Shaping a nanobody against a Trichoplax protein

Let's begin with the surface our binder covered: a set of strands, the loops beside them and one face of a helix. It belonged to leucine-rich repeat-containing protein 1 from Trichoplax sp. H2, and the sequence here may be just one domain.

The target: GPLGSTIITSLQRKEGHSLGFSITGGFKQADGQYSGIYISKIAKDSIAAVDGKLSAGDILLKINDESMTNVPHSRAVQMLRSEGKIITIVASRQQ

The starting binder, a 126-residue nanobody: DVQLVESGGGLVQAGGSLRLSCAASGFTISKYAMYWGRQAPGKGREWVSGIIGIGGVTAYASSVKGRFTISRDNAKNTLYLQMNNLKPEDTALYYCVKDDQDLDDDNISDEQKLYWGQGTQVTVSS

Computed backbone of the complex, before any changes:
């Protein structure tokens, strides 16, 4: 079975401020599918850093109600930028 | 003058092992997310493994988890992929990949910027 633990957190967006984490992944493959989306960085003193639940290396599973398991990088960025005041993130952390 | 030079590929029988190396220059590898990617004949590029964050958290595609181990030697500025229990399906050109985001600078990037090496061929005979 799966070896990772699931992280669920809700981040409150501040107008004019990013959530403070970067993502990577979403590589397009020849079969038209996309690789997973990973958190690459948590910025110091950011909303995500103060929340403290997400870490670099976490795999994004969902943003709000949308699955992140087969999406291009640009879609993941769009979801992280264009959602409302509360962004709920589901991620998986591997041992 | 980012340079990524892969080595260690070759012909190996199924069940065998290889260790790939990527000598990096022009940047400090511990400050960037680093990946191994691969491209099998007639297929698109596939992400294989990553080492992410300053703490060096590792991640693997499901097809290689438990068989491949990514690591880095920050003093030598070198990324490694230990590949065990190789299967014919692992036959591919393997690439070292640098994410352009500096882990100290960016929040969310609009555009994924990756630097790819020239690749090293791994061929697994049945």
């Amino acid at each position: 079975g799966p070896l990772g633990s699931t992280i669920i957190t809700s981040l409150q967006r501040k107008e004019g401020h990013s959530l403070g984490f970067s993502i990577t992944g979403g590589f397009k493959q020849a079969d038209g599918q996309y690789s997973g989306i990973y958190i690459s960085k948590i910025a110091k003193d950011s909303i995500a850093a103060v929340d403290g639940k997400l870490s670099a290396g976490d795999i994004l599973l969902k943003i709000n109600d949308e699955s992140m398991t087969n999406v291009p990088h640009s879609r993941a960025v769009q979801m992280l930028r264009s959602e409302g005041k509360i962004i709920t993130i589901v991620a998986s952390r591997q041992q | 003058d980012v340079q990524l030079v892969e080595s260690g590929g070759g012909l190996v029988q199924a069940g065998g092992s290889l260790r790939l190396s990527c000598a990096a220059s022009g940047f400090t590898i511990s400050k960037y997310a680093m990946y191994w990617g691969r491209q099998a004949p007639g297929k698109g590029r596939e992400w294989v493994s990553g080492i992410i964050g300053i703490g060096g958290v590792t991640a693997y595609a499901s097809s290689v988890k438990g068989r491949f181990t990514i690591s880095r030697d920050n003093a030598k500025n070198t990324l490694y992929l230990q590949m065990n229990n190789l299967k014919p399906e692992d036959t591919a050109l393997y690439y070292c990949v640098k994410d352009d985001q500096d882990l100290d600078d960016d929040n969310i990037s609009d555009e994924q910027k990756l630097y790819w090496g020239q690749g090293t061929q791994v061929t697994v005979s049945s």

Every structure and binding change you'll hear about was computed, not measured. Numbering ran sequentially along each chain, without an antibody scheme.

At the outset, the binder's Tyr35, Trp47, Gln112 and Leu114 gathered around target Phe27. Its CDR2 loop lay against target Tyr38 and Gly57, while its long CDR3 loop reached target Ser22, Lys41 and Arg81. Each mutation was made on the best design so far, which I'll call the template.

1. So here was the deal with p.Gln101Glu, in CDR3: it was predicted to bind far better. Glutamine had simply rested against target Ser22. Glutamate hydrogen-bonded to target Ser22 and Ser40 and formed a salt bridge with Lys41, suggesting that a carboxylate suited these hydroxyls and their positive neighbour. Binder Asp105 also paired with that lysine, while binder Ile108 left target Val77 and Leu80. This became the template.

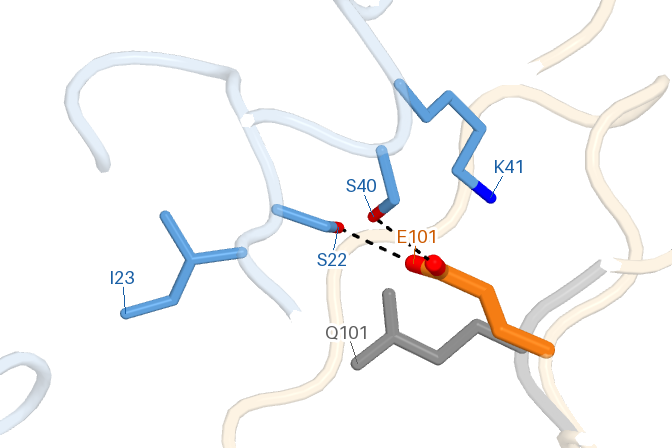
Here is p.Gln101Glu, with the old side chain gray, the new one orange, and target Ser22, Ile23, Ser40 and Lys41 blue. Each close-up shows one of several predicted models, with close polar atoms joined by dashes; the text follows the consensus of the predictions, so the two can differ.

2. With p.Ile108Leu present in CDR3, the binder's modelled hold loosened sharply. Isoleucine had nestled against target Gly20, Phe21 and Ala43, whereas leucine met target Leu80, and binder Glu101 lost its bond to target Ser22. These side chains are similarly greasy, so branching probably mattered. Isoleucine stayed.

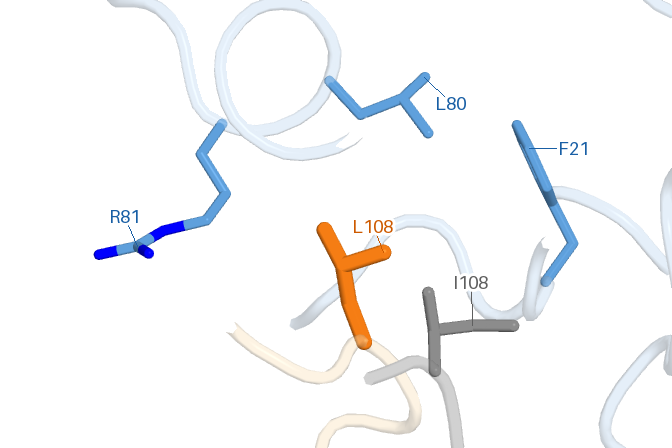
This is p.Ile108Leu near target Phe21, Leu80 and Arg81, with the old binder laid onto the new pose.

3. Where p.Ile54Arg was made, in CDR2, predicted affinity climbed. Isoleucine had no lasting contact with the target, and arginine only grazed target Ser40, so the contacts didn't explain the gain. Arg54 joined Glu101 in the template.

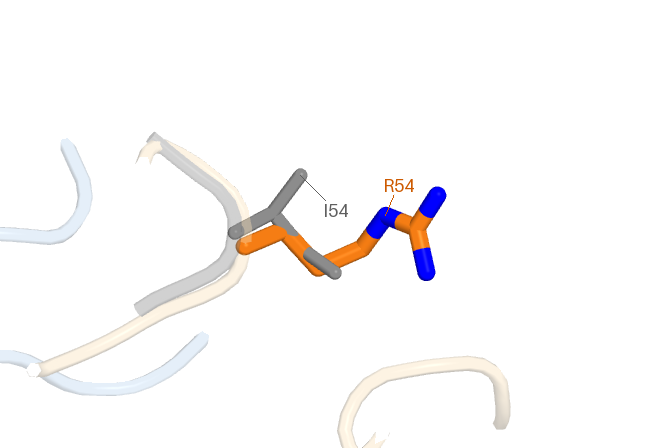
Here is p.Ile54Arg, with no target residue close enough to draw.

4. Our model estimated that p.Glu101Tyr greatly diminished binding. Tyrosine leaned on target Thr24, giving up glutamate's bonds to target Ser22, Ser40 and Lys41. A bulky, neutral ring apparently made a poor partner for this polar patch, and the template kept glutamate.

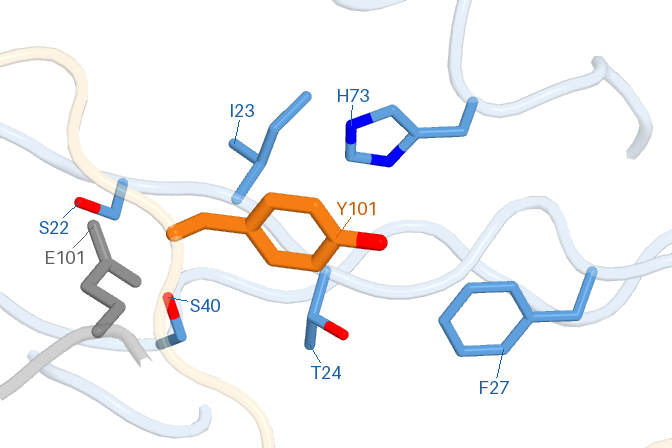
We see p.Glu101Tyr near target Ser22, Thr24, Phe27 and Ser40, with the old binder overlaid on the new pose.

5. The computed outcome for p.Leu103Asp in CDR3, compared with the template, was a large loss. Leucine had lain against target Ser40, but aspartate found no steady partner. Binder Glu101 also lost its hydrogen bond to that serine, so perhaps leucine helped seat the loop, or another acid crowded an already acidic stretch. Leucine remained.

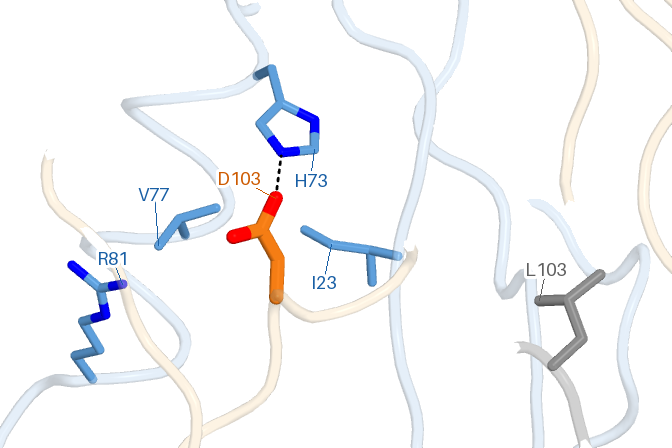
This is p.Leu103Asp with target Ile23, His73, Val77 and Arg81, the old binder superimposed on the new pose.

6. The story with p.Gln112Phe, in CDR3, was weaker predicted binding. Phenylalanine still touched target Phe27 and His73, but couldn't make glutamine's hydrogen bonds to target Thr24 and the Gly25 backbone. Packing alone seemed insufficient, and the mutation was dropped.

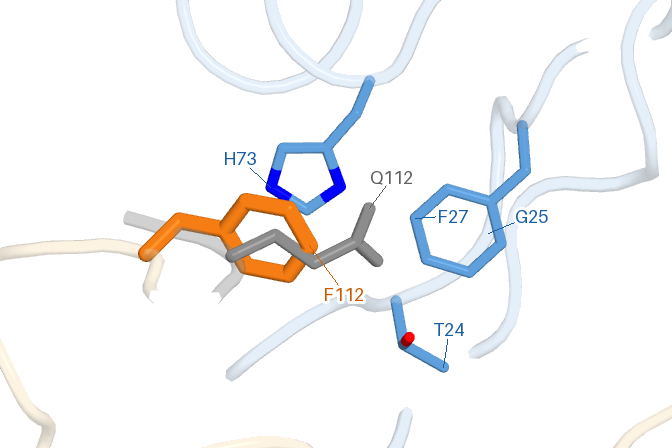
Here is p.Gln112Phe beside target Thr24, Gly25, Phe27 and His73.

7. Once p.Tyr35Ser was present in CDR1, the predicted grip slackened considerably. Tyrosine had hydrogen-bonded to target Thr24 and pressed against Phe27, and serine did neither. It kept a hydroxyl, but presumably lacked the reach and surface of the ring. Tyrosine stayed.

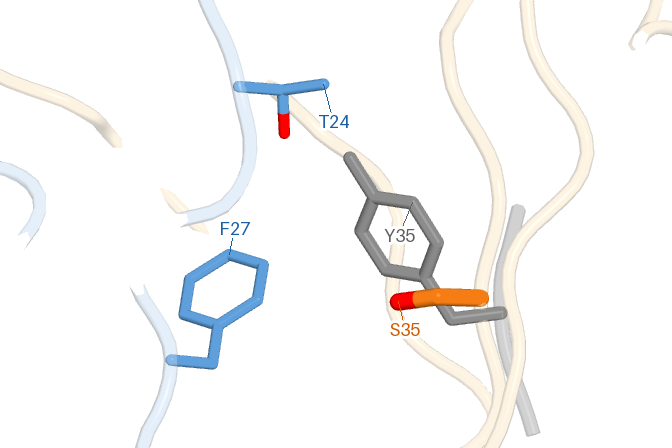
We see p.Tyr35Ser beside target Thr24 and Phe27.

8. Where p.Ser109Thr was made, in CDR3, computed affinity was roughly preserved. Either side chain merely brushed target Ser22, so the extra methyl group probably had little to engage. The template didn't change.

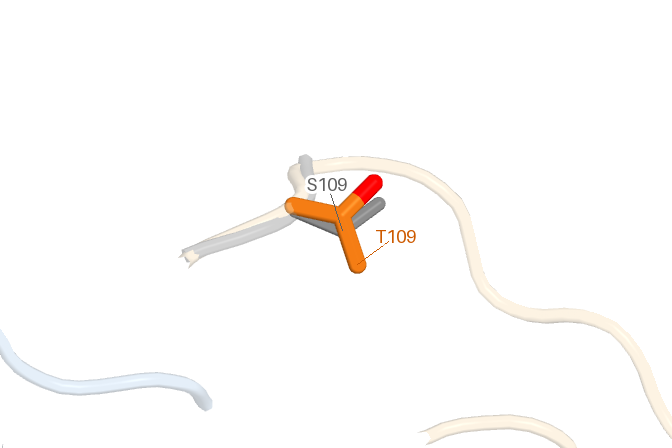
This is p.Ser109Thr, with no target residue near enough to show.

9. Our model estimated that p.Gln112Asn reduced binding. Asparagine stayed against target Phe27 and His73, yet the hydrogen bonds to target Thr24 and Gly25 vanished, as they had with phenylalanine. The same amide on a chain one carbon shorter apparently couldn't reach. Glutamine was retained.

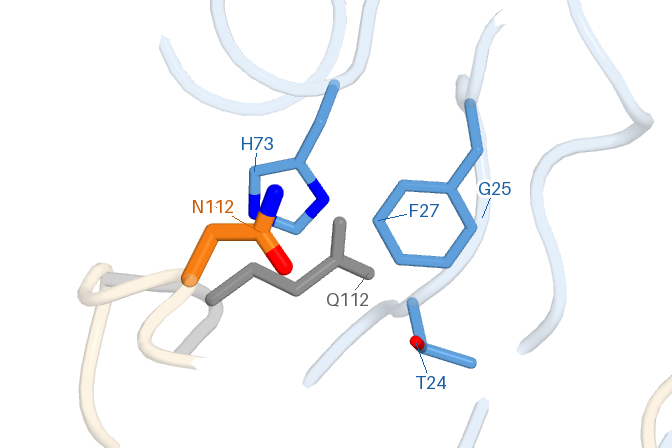
Here is p.Gln112Asn with target Thr24, Gly25, Phe27 and His73.

10. Set against the template, the predicted result for p.Glu101Gly was a heavy loss. With the side chain went the links to target Ser22, Ser40 and Lys41, and glycine made no stable contact. That suggested bulk alone hadn't been tyrosine's problem at this position. Glutamate stayed.

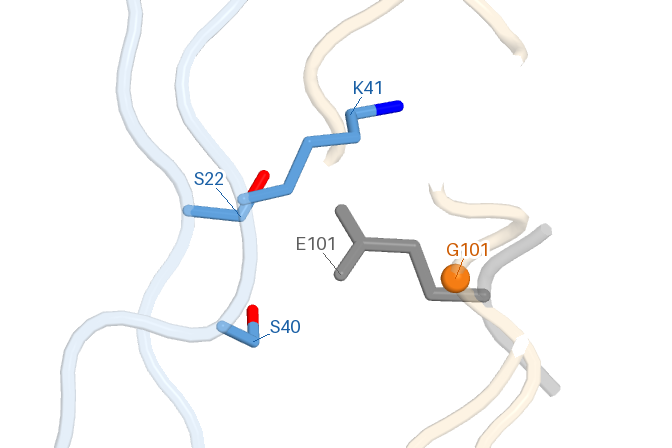
We see p.Glu101Gly with target Ser22, Ser40 and Lys41.

11. And here was the deal with p.Glu101Ser: it bound far worse in the model. Serine managed a backbone hydrogen bond with target Lys41, but neither the salt bridge nor the bonds to target Ser22 and Ser40. Polarity without glutamate's length and charge seemed inadequate, and the template stood.

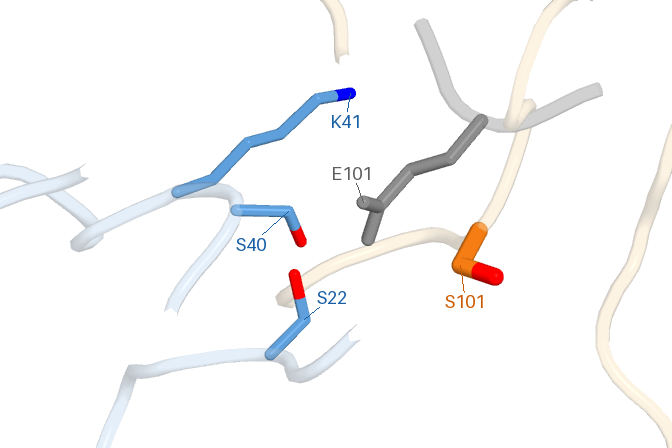
This is p.Glu101Ser beside target Ser22, Ser40 and Lys41.

12. With p.Ala33Asn in place in CDR1, the expected hold tightened. Alanine had no consistent partner, while asparagine hydrogen-bonded to target Ser40, plausibly the source of the gain. Elsewhere, binder Trp47 traded a backbone bond with target Gln29 for one with Lys28, and binder Asp99 lost its bond to target Thr24. Asn33 entered the template.

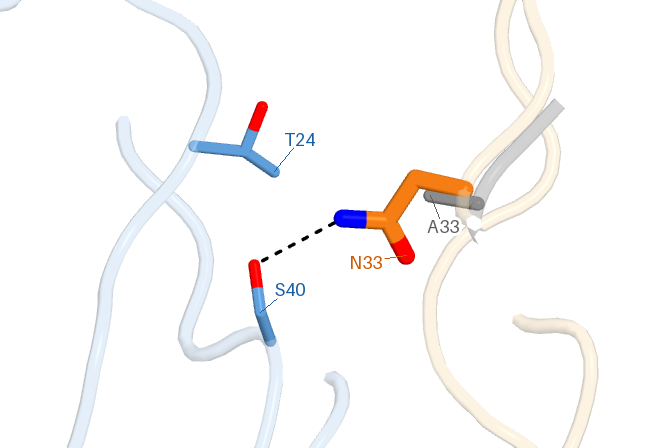
Here is p.Ala33Asn with target Thr24 and Ser40.

13. Where p.Asp102Arg was made, in CDR3, modelled affinity stayed about level. Old and new residues alike made a backbone hydrogen bond with target Lys41, which may be why reversing the charge mattered so little. The mutation wasn't kept.

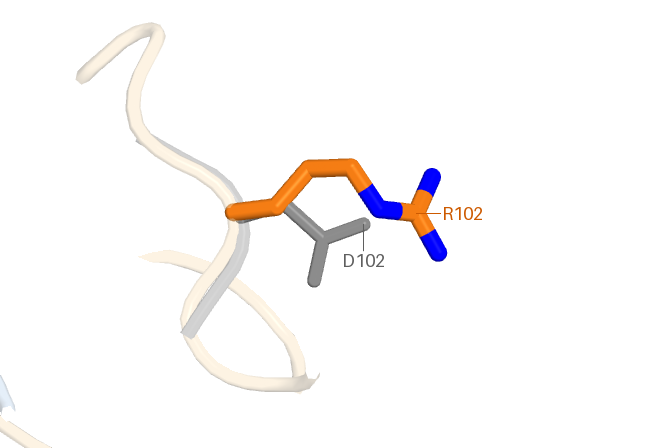
We see p.Asp102Arg, with no target residue within drawing distance.

14. Our model estimated that p.Asn107Trp, also in CDR3, left binding essentially unchanged. The backbone hydrogen bond to target Lys41 survived, and the big ring added no contact, so the main chain seemed to do the work. Asparagine remained.

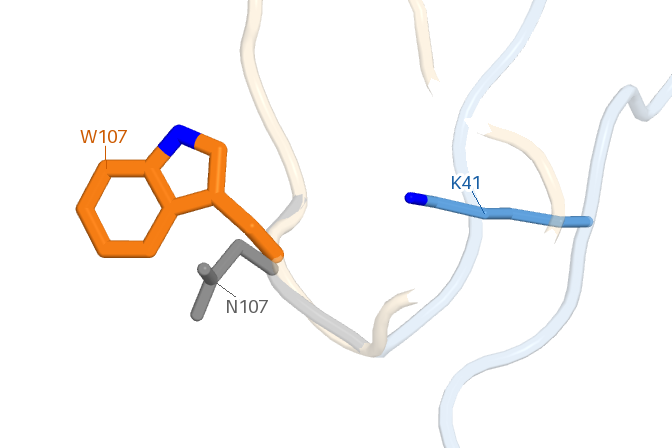
This is p.Asn107Trp beside target Lys41.

15. The computed outcome for p.Glu101Arg, relative to the template, was a loss. Arginine bonded to the backbone of target Ile23 instead of engaging Ser22, Ser40 and Lys41, and binder Asn33 lost its bond to target Ser40. The missing carboxylate was again the likeliest cause. Glutamate stayed.

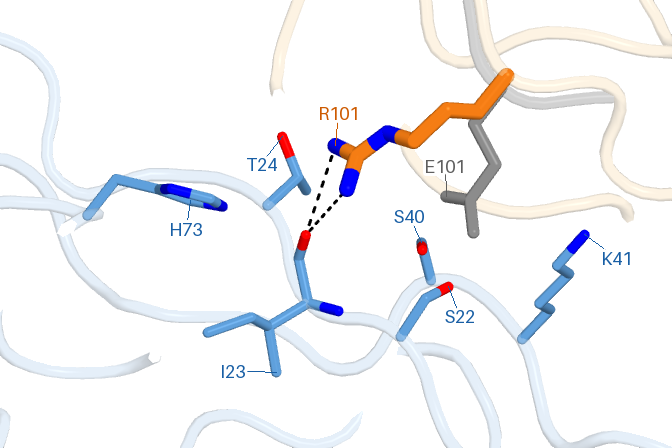
Here is p.Glu101Arg with target Ser22, Ile23, Ser40 and Lys41.

16. As for p.Asp110His, in CDR3, it was predicted to bind about the same. Histidine gave up aspartate's salt bridge to target Arg81 but still lay against that residue and target Val77. This charge pair therefore looked dispensable. The template was left as it was.

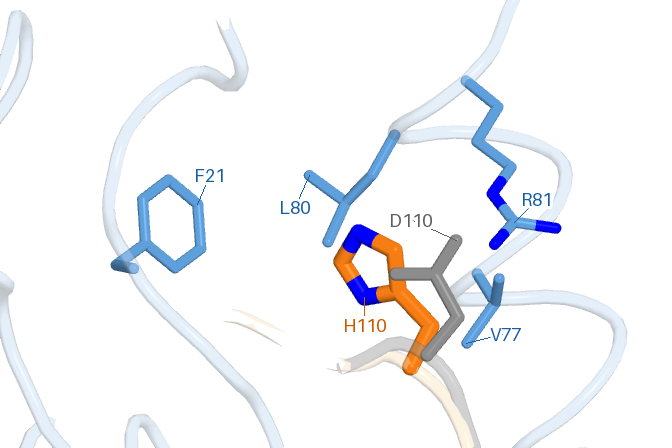
We see p.Asp110His with target Phe21, Val77, Leu80 and Arg81.

The best design overall carried p.Ala33Asn, p.Ile54Arg and p.Gln101Glu. It was predicted to bind far better than the starting nanobody, with a confidently modelled interface.

Its sequence: DVQLVESGGGLVQAGGSLRLSCAASGFTISKYNMYWGRQAPGKGREWVSGIIGRGGVTAYASSVKGRFTISRDNAKNTLYLQMNNLKPEDTALYYCVKDDEDLDDDNISDEQKLYWGQGTQVTVSS

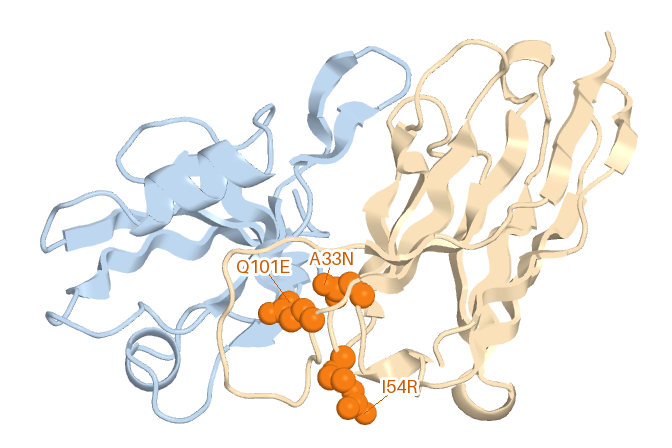
This is the whole final complex, with the target pale blue, the binder pale orange, and side chains that differ from the start as orange spheres.

So what did this target want? Above all, the predictions favored glutamate at binder position 101, facing target Ser22, Ser40 and Lys41, with asparagine at binder position 33 sharing Ser40. Around target Thr24 and Phe27, they favored side chains long enough both to pack and to hydrogen-bond, namely binder Tyr35 and Gln112. They also preferred the binder's hydrophobic Leu103, its beta-branched Ile108 and, for unclear reasons, Arg54.

Binder positions 102, 107, 109 and 110 each tolerated the one substitution tried. The changes to avoid, according to the predictions, were removing the binder's carboxylate at 101, shortening 35 or 112, putting a nonpolar ring at 112 or an acid at 103, and moving the branch at 108.